# Mutating a minibinder against TraF

The target is the bacterial plasmid transfer protein TraF.

Target sequence: MSRFQRLTKYVAIGGGAALLLAGAAYLAGAKVNTTKSIPVGLYWKSNAPVEKGAYVMFCPPQVGVFSDAKERGYIAGGFCPGDYGYMMKRVLAAKGDEVAITDAGVRVNGGLLPHSALIKADPSGRPLPRYQSDSYTLGTAEVLLMSDVSDTSFDGRYFGPVNRSQIITVIRPVLTW

Starting minibinder: QNYRKMRKDFFNYFEKKFGDDPELRRQYDEIREKYGGSDSDTDVEENADYLREYDALAKDMIRQMQ

The two are predicted to dock like this:
């Protein structure tokens, strides 16, 4: 066996093993986030309850604001109902929390959330939706899904709370940056 | 149309909202190198090229909103 044939064999075996390991990790619950809406990196699915502070994967509801968002590219295609892709956000308000959404940002129980100010238009100049509300208290099935690290996240600052039934799983950060 | 002003306004918007994303920064730097110093308000083909590349970058910026 030539040096070239040995090198080709080792590269093929190494590549095949890496693909098997990645597939096994995915089936075991590994989730990768590549956008800045939550810290970029590796997460793992968890059976932890949906609580304020948790990172979650959810399916966007099939209502008008999410239909427009899918068309504009704020939501990817995928395996959710309506061919929507999963979104990954953080639960920043839940049942019993008082929420107010204004241009200056989102307040939860009077506290302004970081990086939550509304932007008027997307990078293409299209107006972003405005879910403005007086202060109100979230019901038992409601969650506010947000980024707390991105000024440009498409999240609950624009579409308001969603029903917690839209959440597929809690995810926990493993290695993020 | 004043394409020089439009390009400068876009470059400022990017720096304020997206400038620290490494992948978007790379795409932005390519557009800025091609069009950022150009005195080409009357060059129809260059302005069409700019608009196509701008649209591609805007789509990637929009993906980062996901």
């Amino acid at each position: 066996m030539s040096r070239f044939q040995r090198l080709t064999k080792y590269v093929a075996i190494g590549g095949g093993a890496a693909l098997l390991l990645a597939g096994a990790a995915y089936l075991a619950g590994a989730k990768v986030n590549t956008t800045k809406s939550i810290p970029v990196g590796l997460y793992w699915k968890s059976n932890a309850p949906v609580e304020k502070g948790a990172y979650v994967m959810f399916c966007p509801p099939q209502v008008g604001v999410f239909s427009d968002a899918k068309e504009r590219g704020y939501i990817a295609g995928g395996f959710c109902p309506g061919d929507y892709g999963y979104m990954m956000k953080r639960v920043l308000a839940a049942k019993g929390d008082e929420v107010a959404i204004t241009d200056a940002g989102v307040r939860v129980n009077g506290g302004l959330l970081p990086h939550s100010a509304l932007i008027k238009a997307d990078p293409s100049g299209r107006p972003l939706p405005r879910y403005q509300s007086d202060s109100y208290t979230l019901g038992t099935a409601e969650v506010l899904l947000m980024s707390d690290v991105s000024d440009t996240s498409f999240d609950g600052r624009y579409f308001g709370p969603v029903n917690r039934s839209q959440i597929i799983t809690v995810i926990r950060p493993v290695l993020t940056w | 149309q004043n394409y020089r002003k439009m390009r400068k306004d876009f470059f400022n918007y990017f720096e304020k909202k997206f400038g620290d994303d490494p992948e978007l920064r790379r795409q932005y730097d390519e557009i800025r190198e091609k069009y950022g110093g150009s005195d080409s308000d009357t060059d129809v083909e260059e302005n069409a090229d700019y608009l196509r590349e701008y649209d591609a970058l805007a789509k990637d910026m929009i993906r980062q909103m996901q």

All structures and outcomes here are computed rather than measured, with each effect judged by comparing predicted interfaces.

1. What does F18Y + M65D do to the starting design? The binder's F18 rests against target P123 and T152, while M65, at the end of the third helix, nestles among target Y74, D122, P123, L128 and F154. The variant ranks far worse, and the model cannot place it reliably. Putting a charged aspartate in largely nonpolar surroundings is the likely cost, though this round cannot separate the mutations.

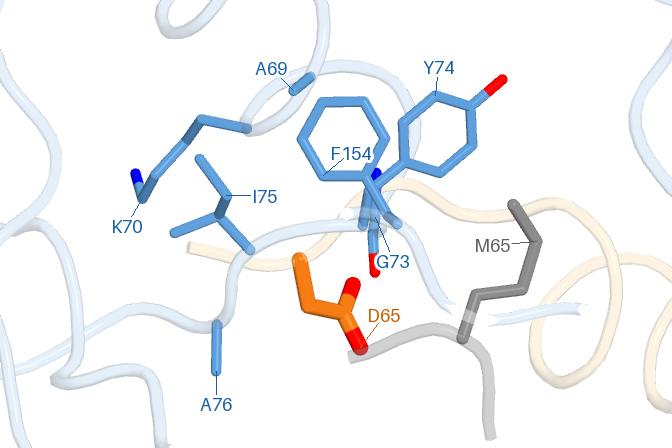
M65D laid onto the earlier design's pose near target Y74, I75 and F154, with the old side chain gray, the new one orange and target residues blue. In every panel, a dashed line is a polar contact in that particular model; the text counts only contacts that most of the models share.

2. How do two phenylalanines, M61F + I62F, fare in the third helix? The binder's M61 touches target P123, and I62 lies against G73, Y74 and P123. The pair ranks far worse, leaving no trustworthy model of the complex. Both positions stay hydrophobic, so shape is the probable issue: one or both rigid rings may not fit.

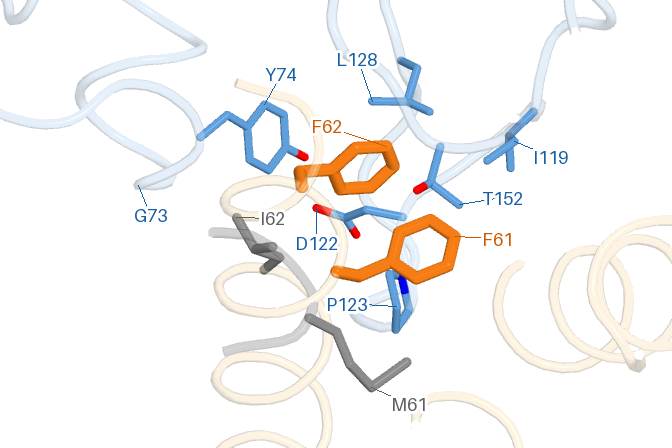
M61F + I62F, with target G73, Y74, D122 and P123.

3. What about A58G + R63L? The binder's A58 contacts target P123, and R63 donates a hydrogen bond to target T34. Again the result ranks far worse, with the binder's position uncertain. Glycine tends to loosen a helix and has no methyl to offer the proline, while leucine's side chain cannot hydrogen bond. Either loss could be responsible.

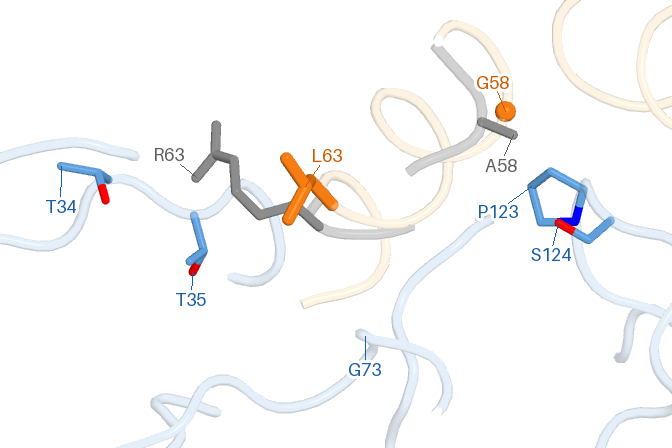
A58G + R63L, with target T34, T35, P123 and S124.

4. What does F18Y do alone? It adds a hydroxyl to the first-helix ring that meets target P123 and T152. The design ranks worse. Tyrosine keeps both contacts, and the binder's M65 even gains a backbone hydrogen bond to target K89, so the contacts do not explain the drop. The complex is still modelled with confidence, however, which points to M65D as the larger problem in round 1.

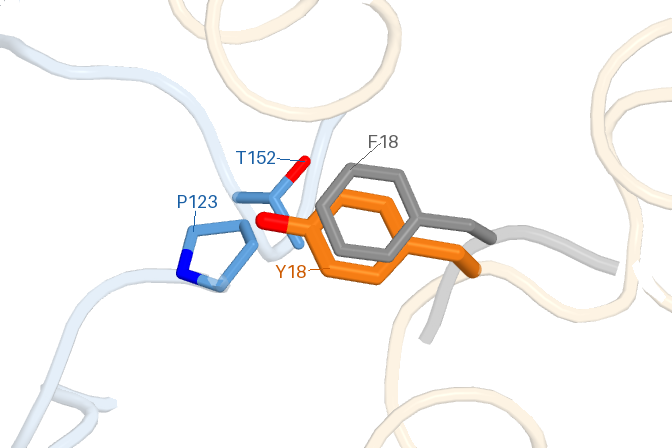
F18Y, with target P123 and T152.

5. How does the design respond to I31M + Q64D? The binder's I31, in the second helix, has no consistent contact with TraF, while Q64 hydrogen bonds to the backbone of target K36. The ranking is essentially unchanged, and the starting design remains the current lead. D64 still touches K36 without that bond, and the binder's Q66 loses contact with target A76. A negative charge near the lysine may offset these losses.

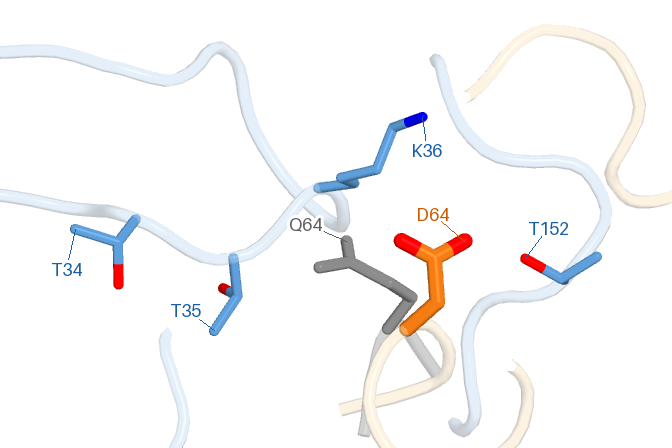
Q64D, with target T34, T35 and K36.

6. What happens with a small polar residue, I62S? The binder's isoleucine spans target G73, Y74 and P123. Serine ranks far worse, and no dependable pose emerges. This single mutation shows that position 62 matters, probably because isoleucine's branched hydrocarbon fills the space between two target loops in a way serine cannot.

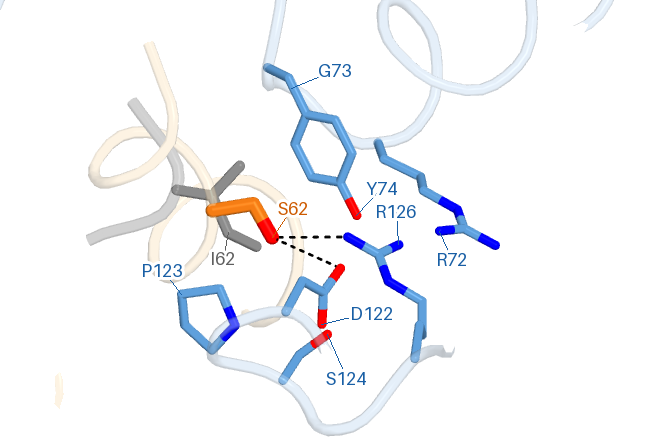
I62S, with target G73, Y74 and P123.

7. Where does Y13R + I62L land? The binder's Y13, in the first helix, leans on target P123, which I62 also touches along with G73 and Y74. This pair ranks worse, and its placement on TraF is unreliable. Arginine gives up an aromatic face suited to proline, and leucine moves isoleucine's branch point outward. Either could disturb the fit, so leucine alone cannot be blamed.

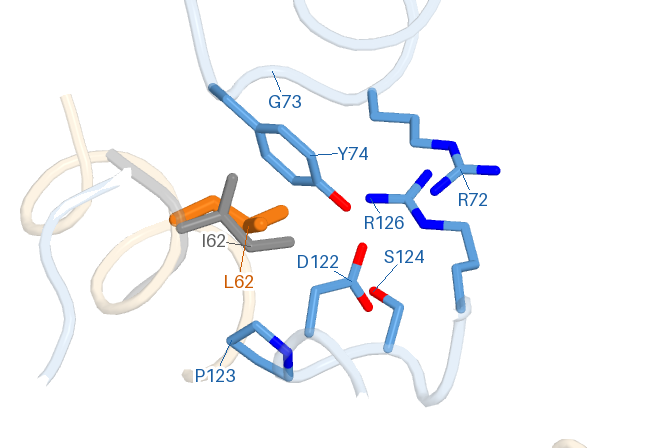
I62L, with target G73, Y74 and P123.

8. What comes of F18Y + A58Q? The binder's F18 touches target P123 and T152, and the small A58 touches only P123. The combination ranks better and becomes the current lead, carrying both mutations forward. Y18 keeps the old contacts, while Q58 also reaches target S124 and hydrogen bonds to it. The binder's Y13 gains contact with target D122, and its Y54 loses a hydrogen bond to the P123 backbone. Since F18Y alone ranked worse, glutamine's longer, polar side chain probably supplies the gain, though it may depend on Y18.

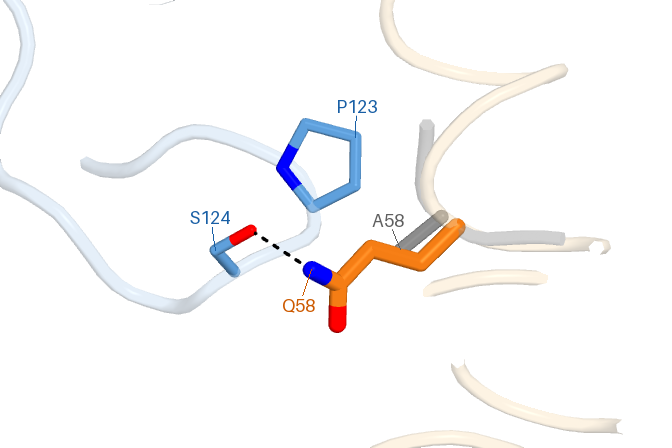
A58Q, with target P123 and S124.

9. How does a larger ring, Y13W, compare? In the current lead, the binder's Y13 lies against target D122 and P123 and hydrogen bonds to the backbone of A121. Tryptophan ranks far worse. It still touches D122 and P123, but the hydrogen bond is gone and the binder's K17 loses contact with target I119. The site seems to suit tyrosine's size and hydroxyl, beyond simply needing an aromatic ring.

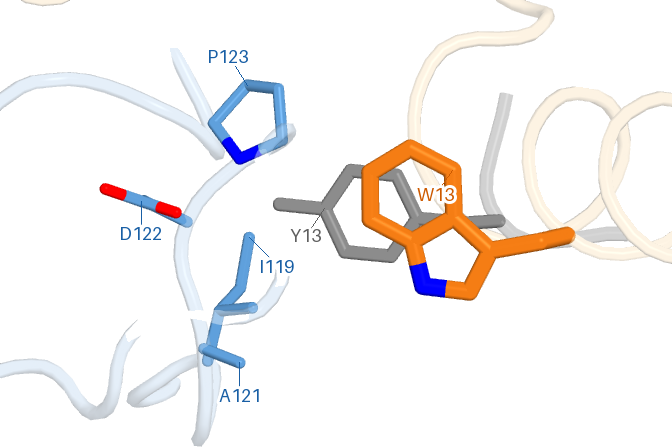
Y13W, with target I119, A121, D122 and P123.

10. What do leucines do at the binder's tail, in M65L + Q66L? M65 contacts target Y74, D122, P123 and F154, and shares a backbone hydrogen bond with F154. Q66 touches target Y74 and hydrogen bonds to the G73 backbone, while its own backbone bonds to T35 and S37. The variant ranks far worse and cannot be positioned with confidence. Leucine lacks both methionine's flexible reach and glutamine's amide, and either might be needed here.

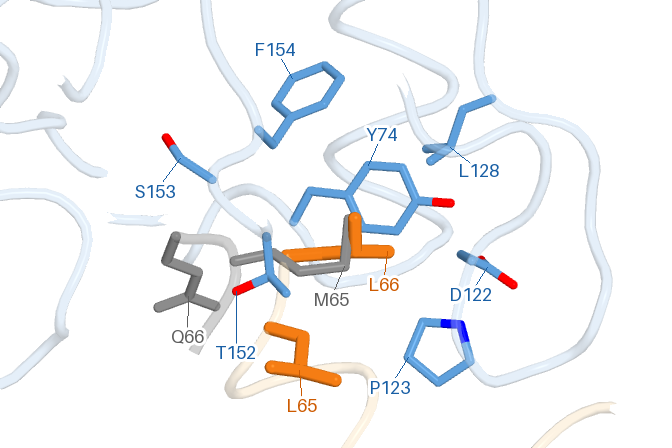
M65L + Q66L laid onto the earlier design's pose, with target Y74, D122, P123 and F154.

11. What is the effect of K17Y? In the current lead, this first-helix lysine touches target I119. Tyrosine ranks better and is carried forward. Y17 meets the same isoleucine, the binder's Y13 adds close contact with target A121, and Q58 slips away from target P123. A broad ring plausibly covers the nonpolar I119 better than a flexible, charged lysine does, and it may also steady Y13 one helical turn away.

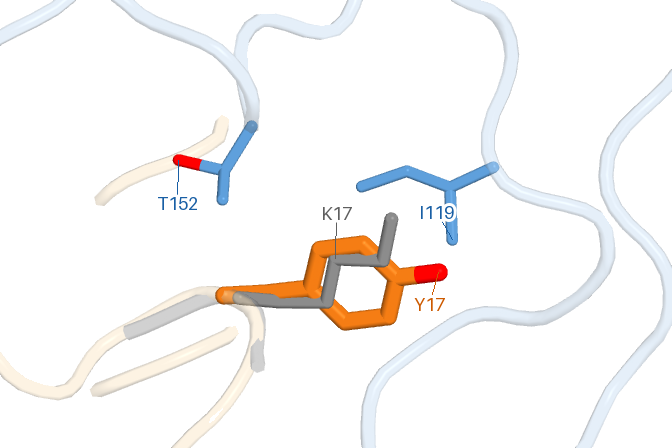
K17Y, with target I119 and T152.

12. What follows from E23K + Y54R, which both add positive charge? The binder's E23, in the second helix, makes no lasting contact with TraF, and Y54 now only grazes target P123 and S124. The pair ranks better, and both mutations join the current lead. Neither new residue holds a steady contact with the target. However, the binder's Q58 returns to P123 and hydrogen bonds to its backbone, while Q64 loses contact with target T35. The benefit looks indirect, perhaps through freeing room for Q58 or shifting the overall charge, and neither mutation can take the credit alone.

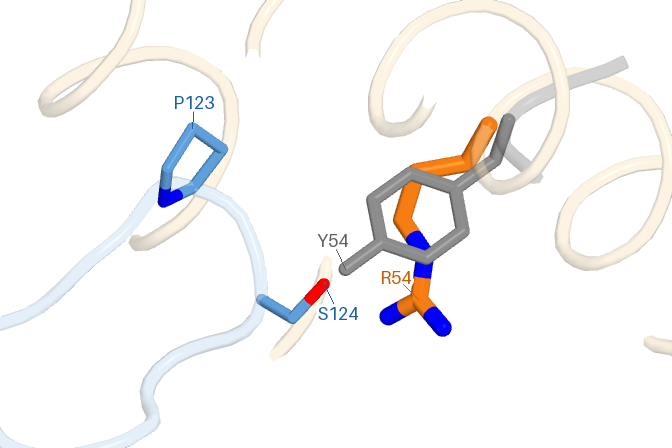
Y54R, with target P123 and S124.

13. How does an aromatic residue fare in M65F? The binder's methionine sits among target Y74, D122, P123 and F154. Phenylalanine ranks worse. It keeps Y74, F154 and the backbone hydrogen bond to F154, and it reaches target L128, T152, S153 and Y158, but it leaves D122 and P123. Touching more residues does not help here, perhaps because the rigid ring cannot follow methionine's path to the P123 loop.

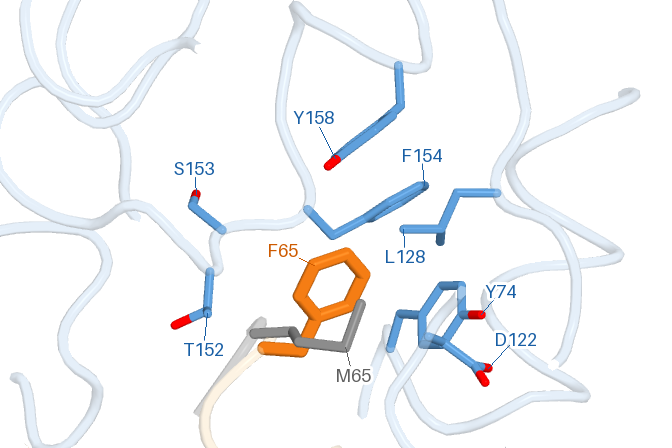
M65F, with target Y74, L128, T152, F154 and Y158.

14. What does M61I change? The binder's M61 contacts target P123, and isoleucine is similarly hydrophobic but branches next to the backbone. The swap ranks far worse. I61 still meets P123, yet other binder residues lose their hold: Y13 its hydrogen bond to the target's D122 backbone, Y18 its contact with P123, and R63 its hydrogen bond to T34. Such scattered losses suggest that methionine's slim, flexible chain lets the helices sit properly around the proline, which would also fit the phenylalanine result in round 2.

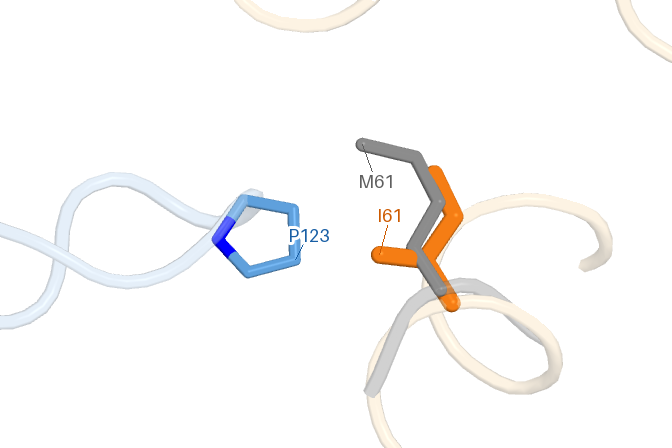
M61I, with target P123.

15. Does Q1P + D29E make a difference? Neither the binder's N-terminal Q1 nor D29, in its second helix, has a consistent contact with TraF. The design ranks about the same, and the current lead stays. Both new residues also remain clear of the target, which probably explains the lack of effect.

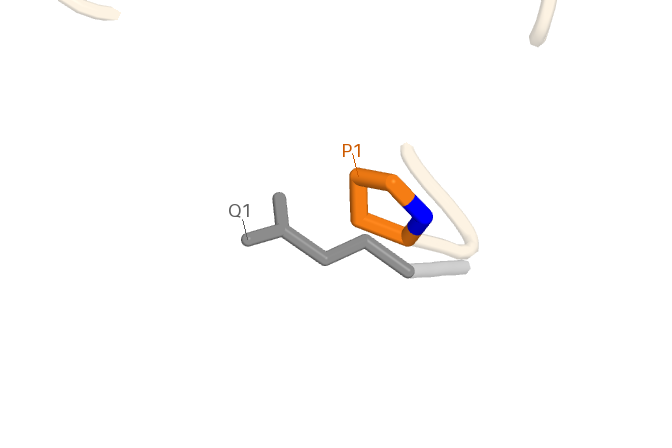
Q1P, with no target residue close enough to be drawn.

The best design overall comes from round 12 and carries K17Y + F18Y + E23K + Y54R + A58Q. It ranks far better than the start, and its interface is predicted with confidence.

Final minibinder: QNYRKMRKDFFNYFEKYYGDDPKLRRQYDEIREKYGGSDSDTDVEENADYLRERDALQKDMIRQMQ

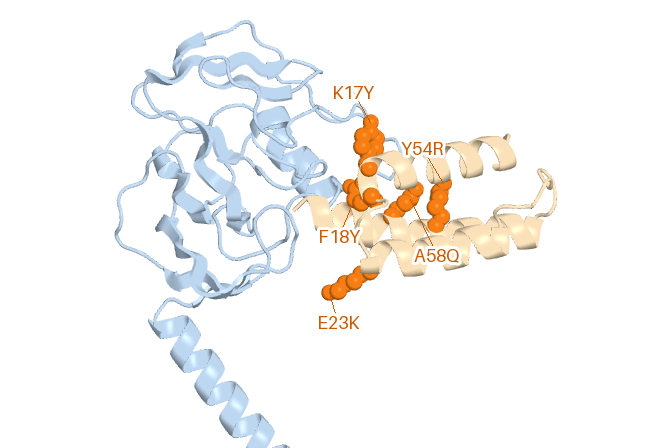
The final complex, with the target pale blue, the binder pale orange and side chains that differ from the start as orange spheres.

So what does TraF want from a binder? The predictions favor a close fit around target P123, supplied by the binder's Y13, Y18, Q58, M61, I62 and M65. Position 13 suits tyrosine, which combines ring contact with hydrogen bonds to the target's A121 and D122 backbone, and position 17 suits tyrosine against target I119. Position 58 appears to suit glutamine, whose amide can reach the P123 loop. Position 18 stays aromatic, though its hydroxyl shows no benefit alone.

In the third helix, the predictions favor flexible methionines at 61 and 65, and isoleucine at 62 against target G73 and Y74. Polar residues complete the modelled interface: the binder's R63, Q64 and Q66 hydrogen bond to the target's T34 to S37 loop, Q66 also bonds to the G73 backbone, and the binder's D21 forms a salt bridge with target K36. Of these, position 64 has shown some tolerance, accepting aspartate in a paired mutation.

The predictions argue against tryptophan at 13, isoleucine at 61, serine at 62 and phenylalanine at 65, and probably against a charge at 65. Glycine at 58 and leucine at 63 or 66 are suspect, but appear only in pairs. At the heart of this interface, the shape of a hydrophobic side chain seems to matter as much as its chemistry.